Nanobody mutations against a DUF4351 domain-containing protein

The target, a DUF4351 domain-containing protein from Cyanobacteriota: MTPAVVKPSSWLTTGIRVEKVNNLNLFKFTDELGLRMQELLDKKKADSLTPEEAAQLEAIGELDVIFSYINAIIASQA

The starting nanobody binder, numbered sequentially along its chain: QVQLVESGGGLVQAGGSLRLSCAASGSLSRIYEMGWYRQAPGKQRELVAAIFSKVGTVYADSVKGRFTLSRDNAKNTVYLQMNSLKPEDTAVYYCNVRDYGDYWGQGTQVTVSS

The two are predicted to dock like this:
């Protein structure tokens, strides 16, 4: 039996929104994902992350990188 | 918790060069991106260049071939070499760092006179 894998894609339906900024459609975190991310970061500062929580934070970080890169590509062509 | 120290701006004649630097310090966990944005009076902030860890660098079309972004990972510092400057490059240049969210510098003025 394979334990559940925490992937960036697990946030596709609840963690992603598109916001128009200066006539560009940019990818942003929803409030829900932003709050979860902050919760996990606070636990990291307190050295209280479980291994599962650390994997969740890593997955959120990967999504942040993907958004940031896509948004940069969009912005570079404006 | 995160501090960005920008330097290198100023006044320069068209055709000249400037080098901007931005050093990040503080409670950093995982820097994904460092780069520069700029904003001229009455205009929207726009990307200049951003370097992504282990991925590469993205340049705005307007600066390709004239500007070069480099990073010193040991110092968490990014450098923007700006060559062949034009009056259109006049703006406040902002350092940007992403580490689970965005951090922005205070901005440094670059003025290119003709």
């Amino acid at each position: 039996m394979t334990p559940a894998v925490v992937k960036p894609s697990s946030w596709l339906t609840t963690g992603i929104r598109v916001e128009k900024v200066n006539n560009l459609n940019l990818f942003k975190f929803t409030d829900e994902l932003g709050l979860r991310m902050q919760e996990l970061l606070d636990k990291k500062k307190a050295d209280s992350l479980t291994p599962e929580e650390a994997a969740q934070l890593e997955a959120i970080g990967e999504l942040d990188v993907i958004f940031s890169y896509i948004n940069a590509i969009i912005a570079s062509q404006a | 918790q995160v501090q960005l120290v920008e330097s290198g701006g100023g006044l320069v004649q068209a055709g000249g060069s400037l080098r901007l630097s931005c050093a990040a310090s503080g409670s950093l966990s995982r820097i994904y991106e460092m780069g520069w944005y700029r904003q001229a009076p009455g205009k929207q902030r726009e990307l200049v260049a951003a370097i992504f860890s282990k991925v590469g660098t993205v340049y705005a079309d307007s600066v390709k071939g004239r500007f070069t972004l480099s990073r010193d990972n040991a110092k968490n510092t990014v450098y923007l070499q700006m060559n062949s400057l034009k009056p259109e490059d006049t703006a406040v240049y902002y350092c940007n760092v992403r580490d689970y969210g965005d951090y922005w510098g205070q901005g440094t003025q670059v003025t290119v006179s003709s």

All structures and outcomes here are computed predictions, and none has been checked in the laboratory.

1. What do the binder mutations Y32R and F52L do? In the starting design, our first baseline, Y32 in CDR1 rests against target G61, D64 and V65, and F52 in CDR2 against target S68, Y69 and A72. Result: Predicted affinity falls sharply, and the mutant cannot be placed reliably on the target. Trading both rings for a charge and a smaller side chain may leave this helical surface poorly covered.

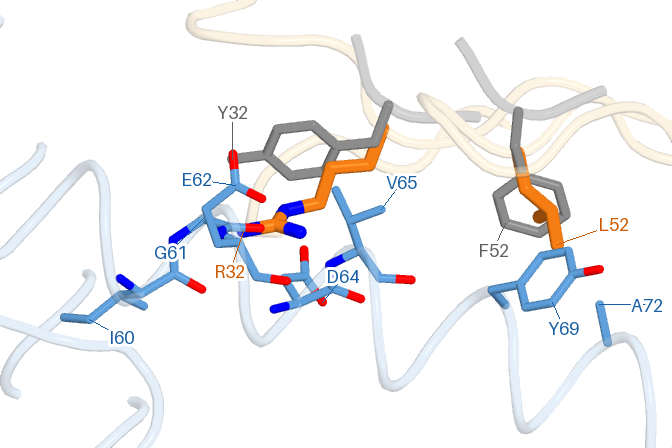
Y32R and F52L near target G61, D64, V65, Y69 and A72, with old side chains gray, new ones orange and target residues blue. Only one of the repeated predictions is pictured each time, with dashes for its possible hydrogen bonds; the discussion ignores those that don't recur across predictions.

2. How does the baseline respond to R98K and G101R, both in CDR3? Binder R98 forms a salt bridge with target D64 and touches S68, while G101 only grazes D64. Result: Predicted affinity falls, and the binding geometry is uncertain. Lysine preserves the charge at 98, so the added bulk and charge at 101 are the likelier cause.

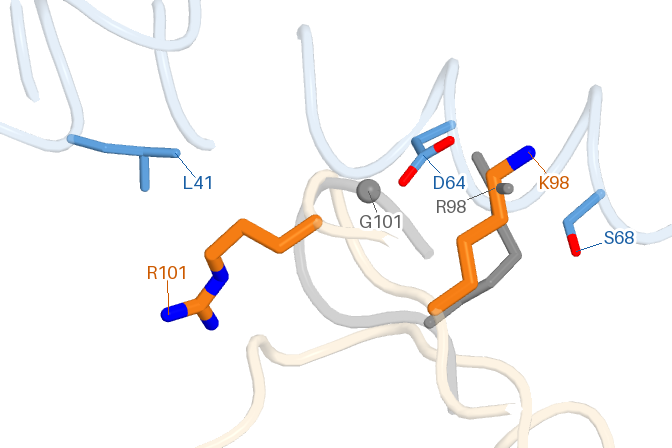
R98K and G101R with target L41, D64 and S68.

3. What if E33N accompanies F52L? Binder E33 in CDR1 hydrogen-bonds to target S68, part of the patch that F52 covers. Result: There is a large fall in predicted affinity, with no dependable pose. Both mutants containing F52L fare badly, suggesting that leucine is a poor substitute for the ring, though it is never tested alone.

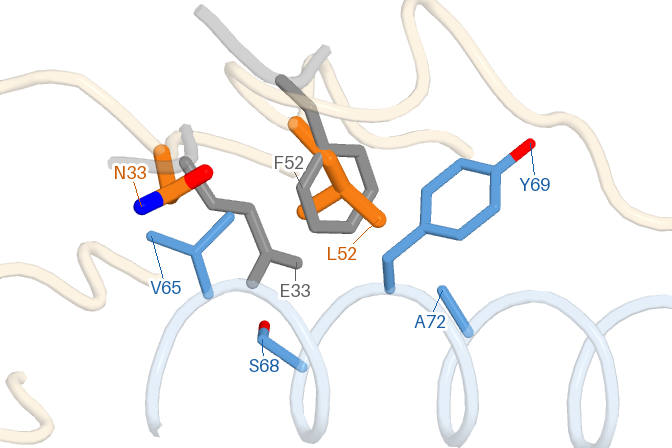
F52L and E33N beside target V65, S68, Y69 and A72.

4. What follows from V55E and Y100L? Binder V55 in CDR2 touches target Y69. Y100 in CDR3 lies against target M37, L41, L57 and G61 and hydrogen-bonds to the L57 backbone. Result: Predicted affinity falls steeply, and new contacts cannot be assigned. Leucine may underfill the hydrophobic site, while glutamate may sit poorly against an aromatic ring.

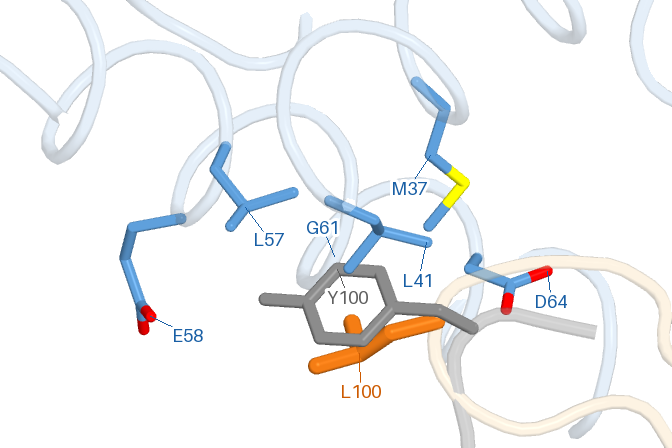
Y100L among target M37, L41, L57 and G61.

5. How do R30G and G101R act together? Binder R30 in CDR1 makes a salt bridge with target E58, and G101 lightly brushes target D64. Result: This pair brings a large fall in predicted affinity and no trustworthy pose. Glycine cannot form the bridge and may loosen the loop, and arginine at 101 is again a suspect.

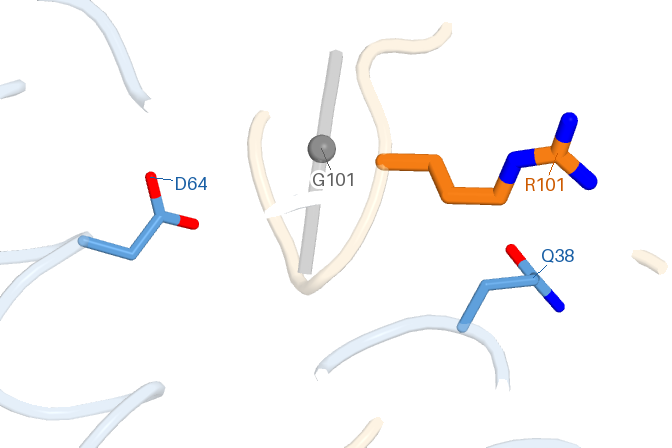
G101R with target Q38 and D64.

6. What is the effect of Y32S, Y100E and G101H? Binder Y32 covers target G61, D64 and V65, Y100 occupies the site around target M37, L41 and L57, and G101 just reaches D64. Result: Predicted affinity falls far below the baseline. No reliable complex emerges, but burying glutamate among hydrophobic residues would probably be costly, and serine offers little packing surface.

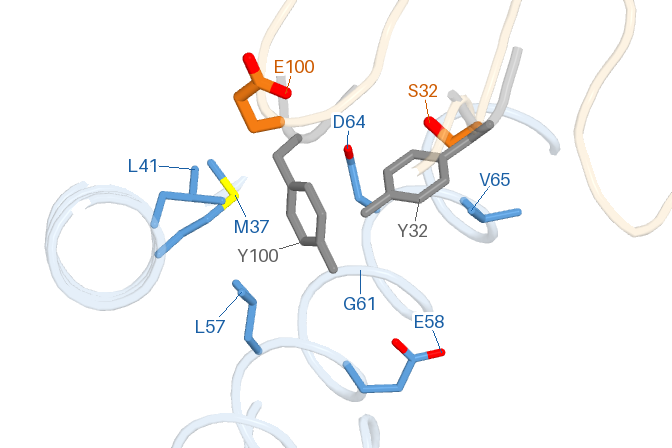
Y100E and Y32S near target M37, L41, L57, D64 and V65.

7. What happens with S29G, Y59S and R98I? Binder S29 in CDR1 and Y59 in CDR2 make glancing contact with target K44 and S76, respectively, while R98 pairs with target D64. Result: Predicted affinity falls heavily, and the pose is unresolved. Isoleucine cannot balance the charge of D64, which is a plausible cause, although the other mutations may contribute.

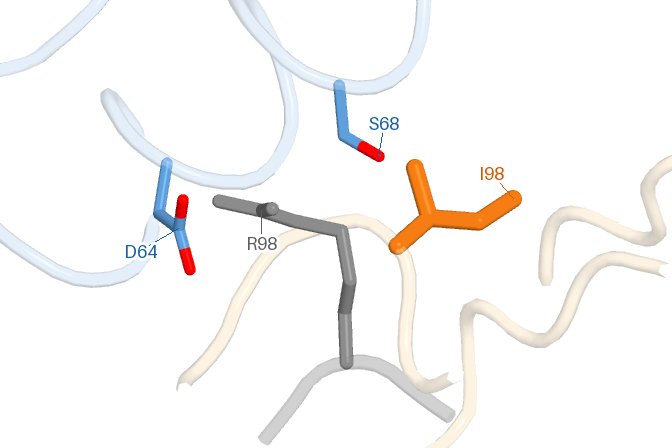
R98I beside target D64 and S68.

8. What comes of Y32M and V55F? Binder Y32 sits on target G61, D64 and V65, and V55 on target Y69. Result: Predicted affinity rises, and this mutant becomes the baseline. In a shifted pose, M32 contacts target D64, V65 and S68, with a backbone hydrogen bond to S68, while F55 spans V65, S68 and Y69. Binder R30 trades its E58 bridge for a hydrogen bond to the target G61 backbone, and E33 moves its hydrogen bond to target N71. The larger side chain at 55 and flexible methionine may fit the helix better, but their effects cannot be separated.

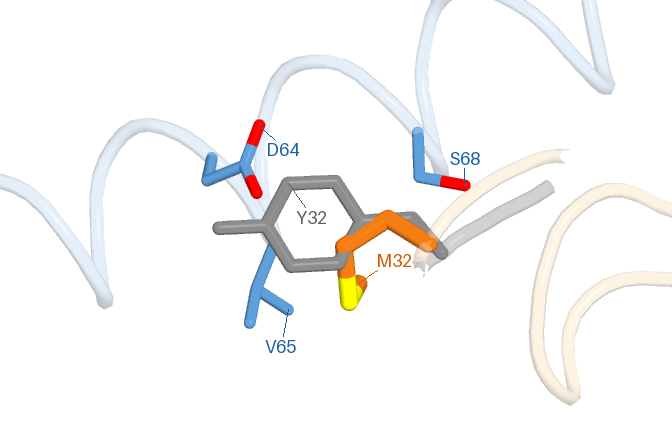
Y32M with target D64, V65 and S68.

9. How does this baseline take F55Y and Y100L? Binder F55 touches target V65, S68 and Y69, and Y100 now meets target F29, M37, L41, I60, G61 and D64. Result: Predicted affinity falls sharply, without a credible pose. A second loss involving Y100L suggests that the ring at 100 matters, and leaves the effect of a hydroxyl at 55 unknown.

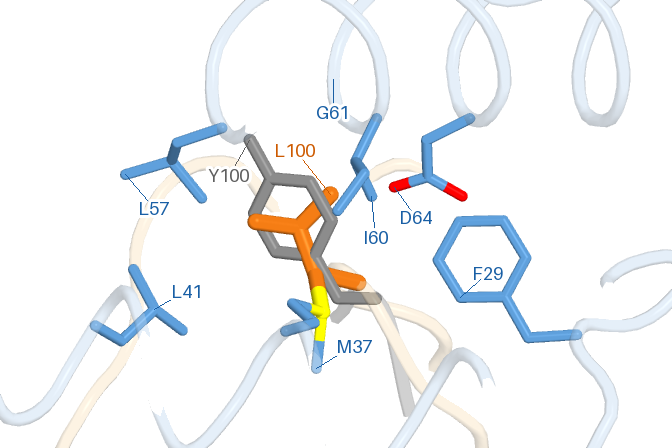
Y100L among target F29, M37, L41, I60, G61 and D64.

10. What do F52Q and R98Y change? Binder F52 now lies against target N71, A72 and A75. R98 touches target K28 and holds D64 through a salt bridge and a hydrogen bond to its backbone. Result: The fall in predicted affinity is large. The mutant's placement is uncertain, but losing hydrophobic surface at 52 or positive charge at 98 could account for the outcome.

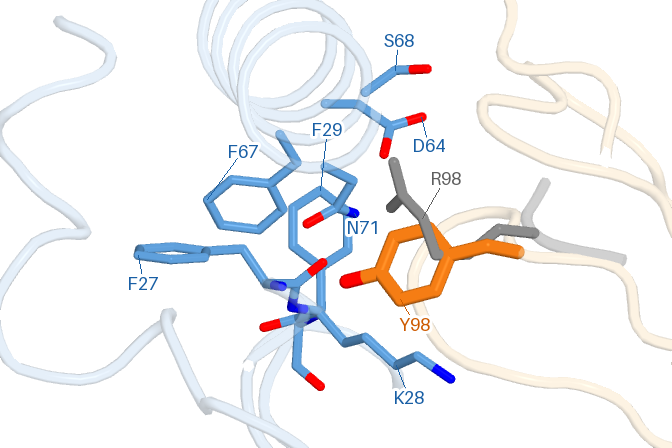
R98Y near target K28, D64, S68 and N71.

11. What happens with S29F, S53E and G101E? Binder S29 skims target L41, S53 in CDR2 skims target S68, and G101 has no consistent partner. Result: Predicted affinity rises, so all three mutations join the baseline. The pose shifts again: binder F29 rests on target K44 and K45, while E101 touches L41 and forms a salt bridge with K45. Binder R30 now pairs with target E62. These contacts probably outweigh any repulsion from placing binder E53 near the similarly charged E62.

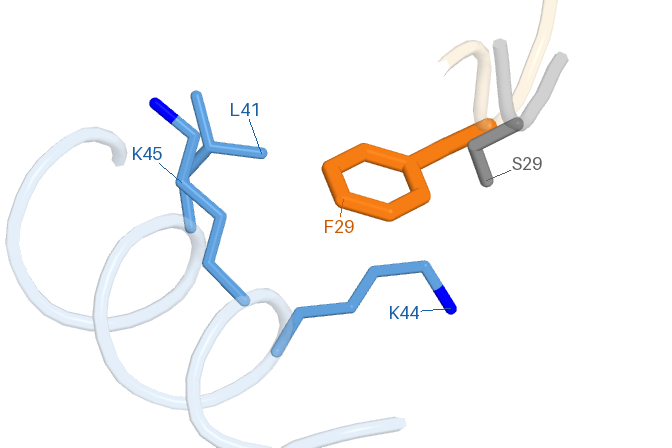
S29F beside target L41, K44 and K45.

12. How do F29E, M32V and Y100V compare with the baseline? Binder F29 contacts target K44 and K45, M32 contacts G61 and V65, and Y100 contacts M37, L41, L57 and G61. Result: Predicted affinity falls a long way. Of those target partners, E29 keeps only K45, V32 only V65, and V100 only L41. Binder R30 and K54 also lose salt bridges to target E62. The smaller side chains apparently give up too much packing.

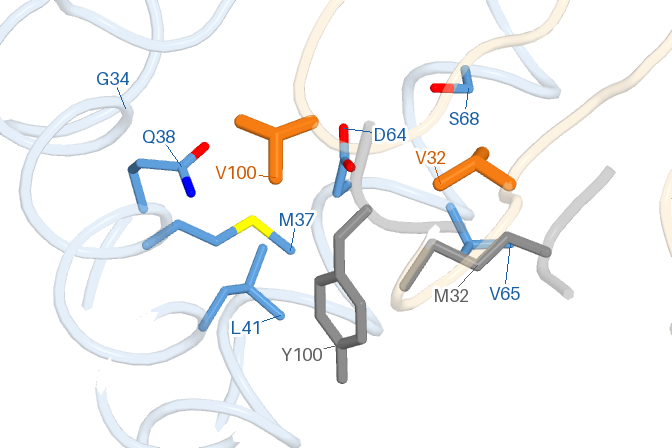
Y100V and M32V with target M37, L41, D64 and V65.

13. What about R98T with Y100K? Binder R98 pairs with target D64 and hydrogen-bonds to S68, while Y100 sits among target M37, L41, L57 and G61. Result: Predicted affinity falls steeply, and no convincing pose appears. Threonine cannot keep the salt bridge, and a positive charge at 100 is probably ill suited to those hydrophobic surroundings.

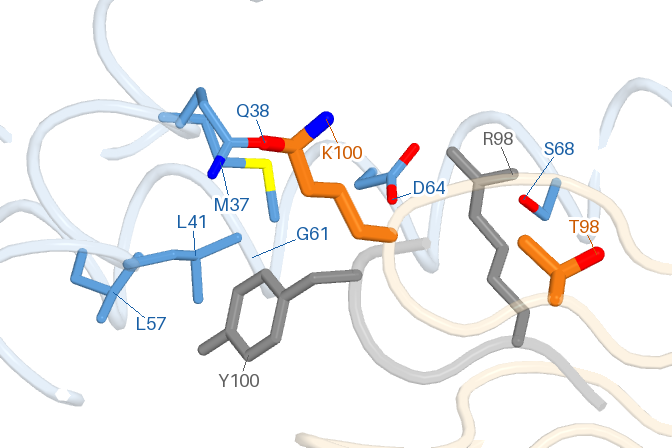
Y100K and R98T near target M37, L41, L57, D64 and S68.

14. What does removing hydroxyl groups through Y59F and Y100F do? Binder Y59 grazes target S76, and Y100 lies on target M37, L41, L57 and G61. Result: Predicted affinity holds roughly steady, and the baseline is retained. Both phenylalanines keep those contacts, although binder E101 loses its hold on target L41 and K45. At 100, the ring seems to matter more than the hydroxyl.

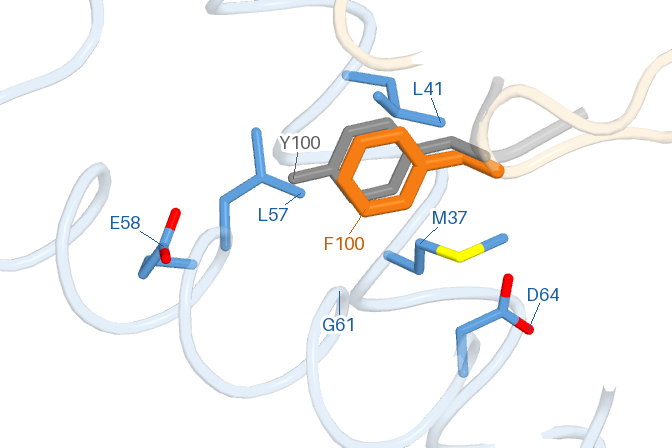
Y100F among target M37, L41, L57 and G61.

15. What follows from F52Y and R98K? Binder F52 covers target S68, Y69 and A72, while R98 has a salt bridge to target D64 and a hydrogen bond to S68. Result: A rise in predicted affinity makes this the baseline. Y52 keeps the ring's contacts, adds target V65, and hydrogen-bonds to both the side chain and backbone of S68. K98 preserves the D64 bridge and touches V65, and binder Y100 gains a hydrogen bond to target E58. The pair probably helps by adding polar contacts while conserving ring and charge.

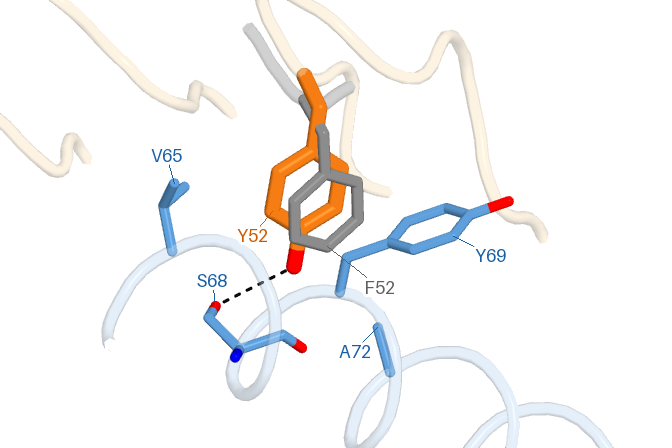
F52Y with target V65, S68, Y69 and A72.

16. What is the effect of Y52R, F55L and Y100W? Binder Y52 bonds to target S68 and covers its neighbours, and F55 meets target V65, I66 and Y69. Y100 contacts target M37, L41, K44 and L57 and bonds to E58. Result: Predicted affinity falls greatly, leaving no reliable pose to inspect. Losing both CDR2 rings may weaken packing, and tryptophan may be too bulky for its site.

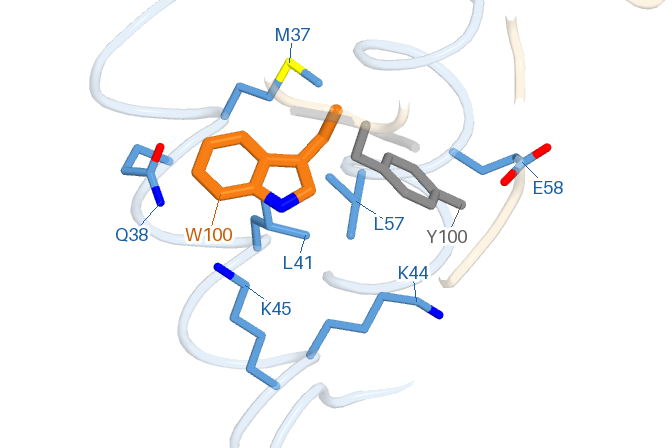
Y100W near target M37, L41, K44, L57 and E58.

The best design is mutant 15, carrying S29F, Y32M, F52Y, S53E, V55F, R98K and G101E, with predicted affinity far above that of the start. Its sequence is: QVQLVESGGGLVQAGGSLRLSCAASGSLFRIMEMGWYRQAPGKQRELVAAIYEKFGTVYADSVKGRFTLSRDNAKNTVYLQMNSLKPEDTAVYYCNVKDYEDYWGQGTQVTVSS

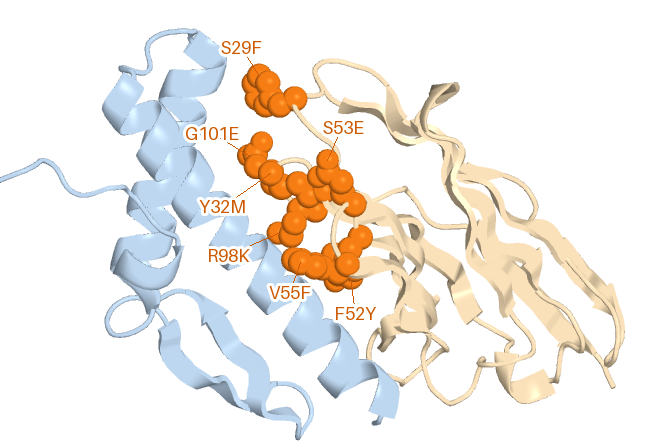
The whole final complex, with the target pale blue, the binder pale orange and side chains that differ from the start as orange spheres.

Because mutations always come in groups, the preferences at each position are inferences. The predictions favor aromatic binder residues against the target's helices: tyrosine or phenylalanine at 100 for M37, L41 and L57, tyrosine at 52 for the surface around S68, and phenylalanine at 55 for V65, I66 and Y69. They also favor phenylalanine at 29, against target K44 and K45. Position 32 needs no ring, as methionine serves alongside F55.

Around this packing, the predictions favor complementary charges: binder lysine or arginine at 98 for target D64, glutamate at 101 for K45, and arginine at 30 and lysine at 54 for E58 and E62. Binder Q44, L47, V58 and D61, never varied, complete the modelled interface at target N22 and along Y69 to S76. The predictions disfavor combinations that put aliphatic or charged residues at 100, remove the ring at 52, drop the positive charge at 98 or place arginine at 101.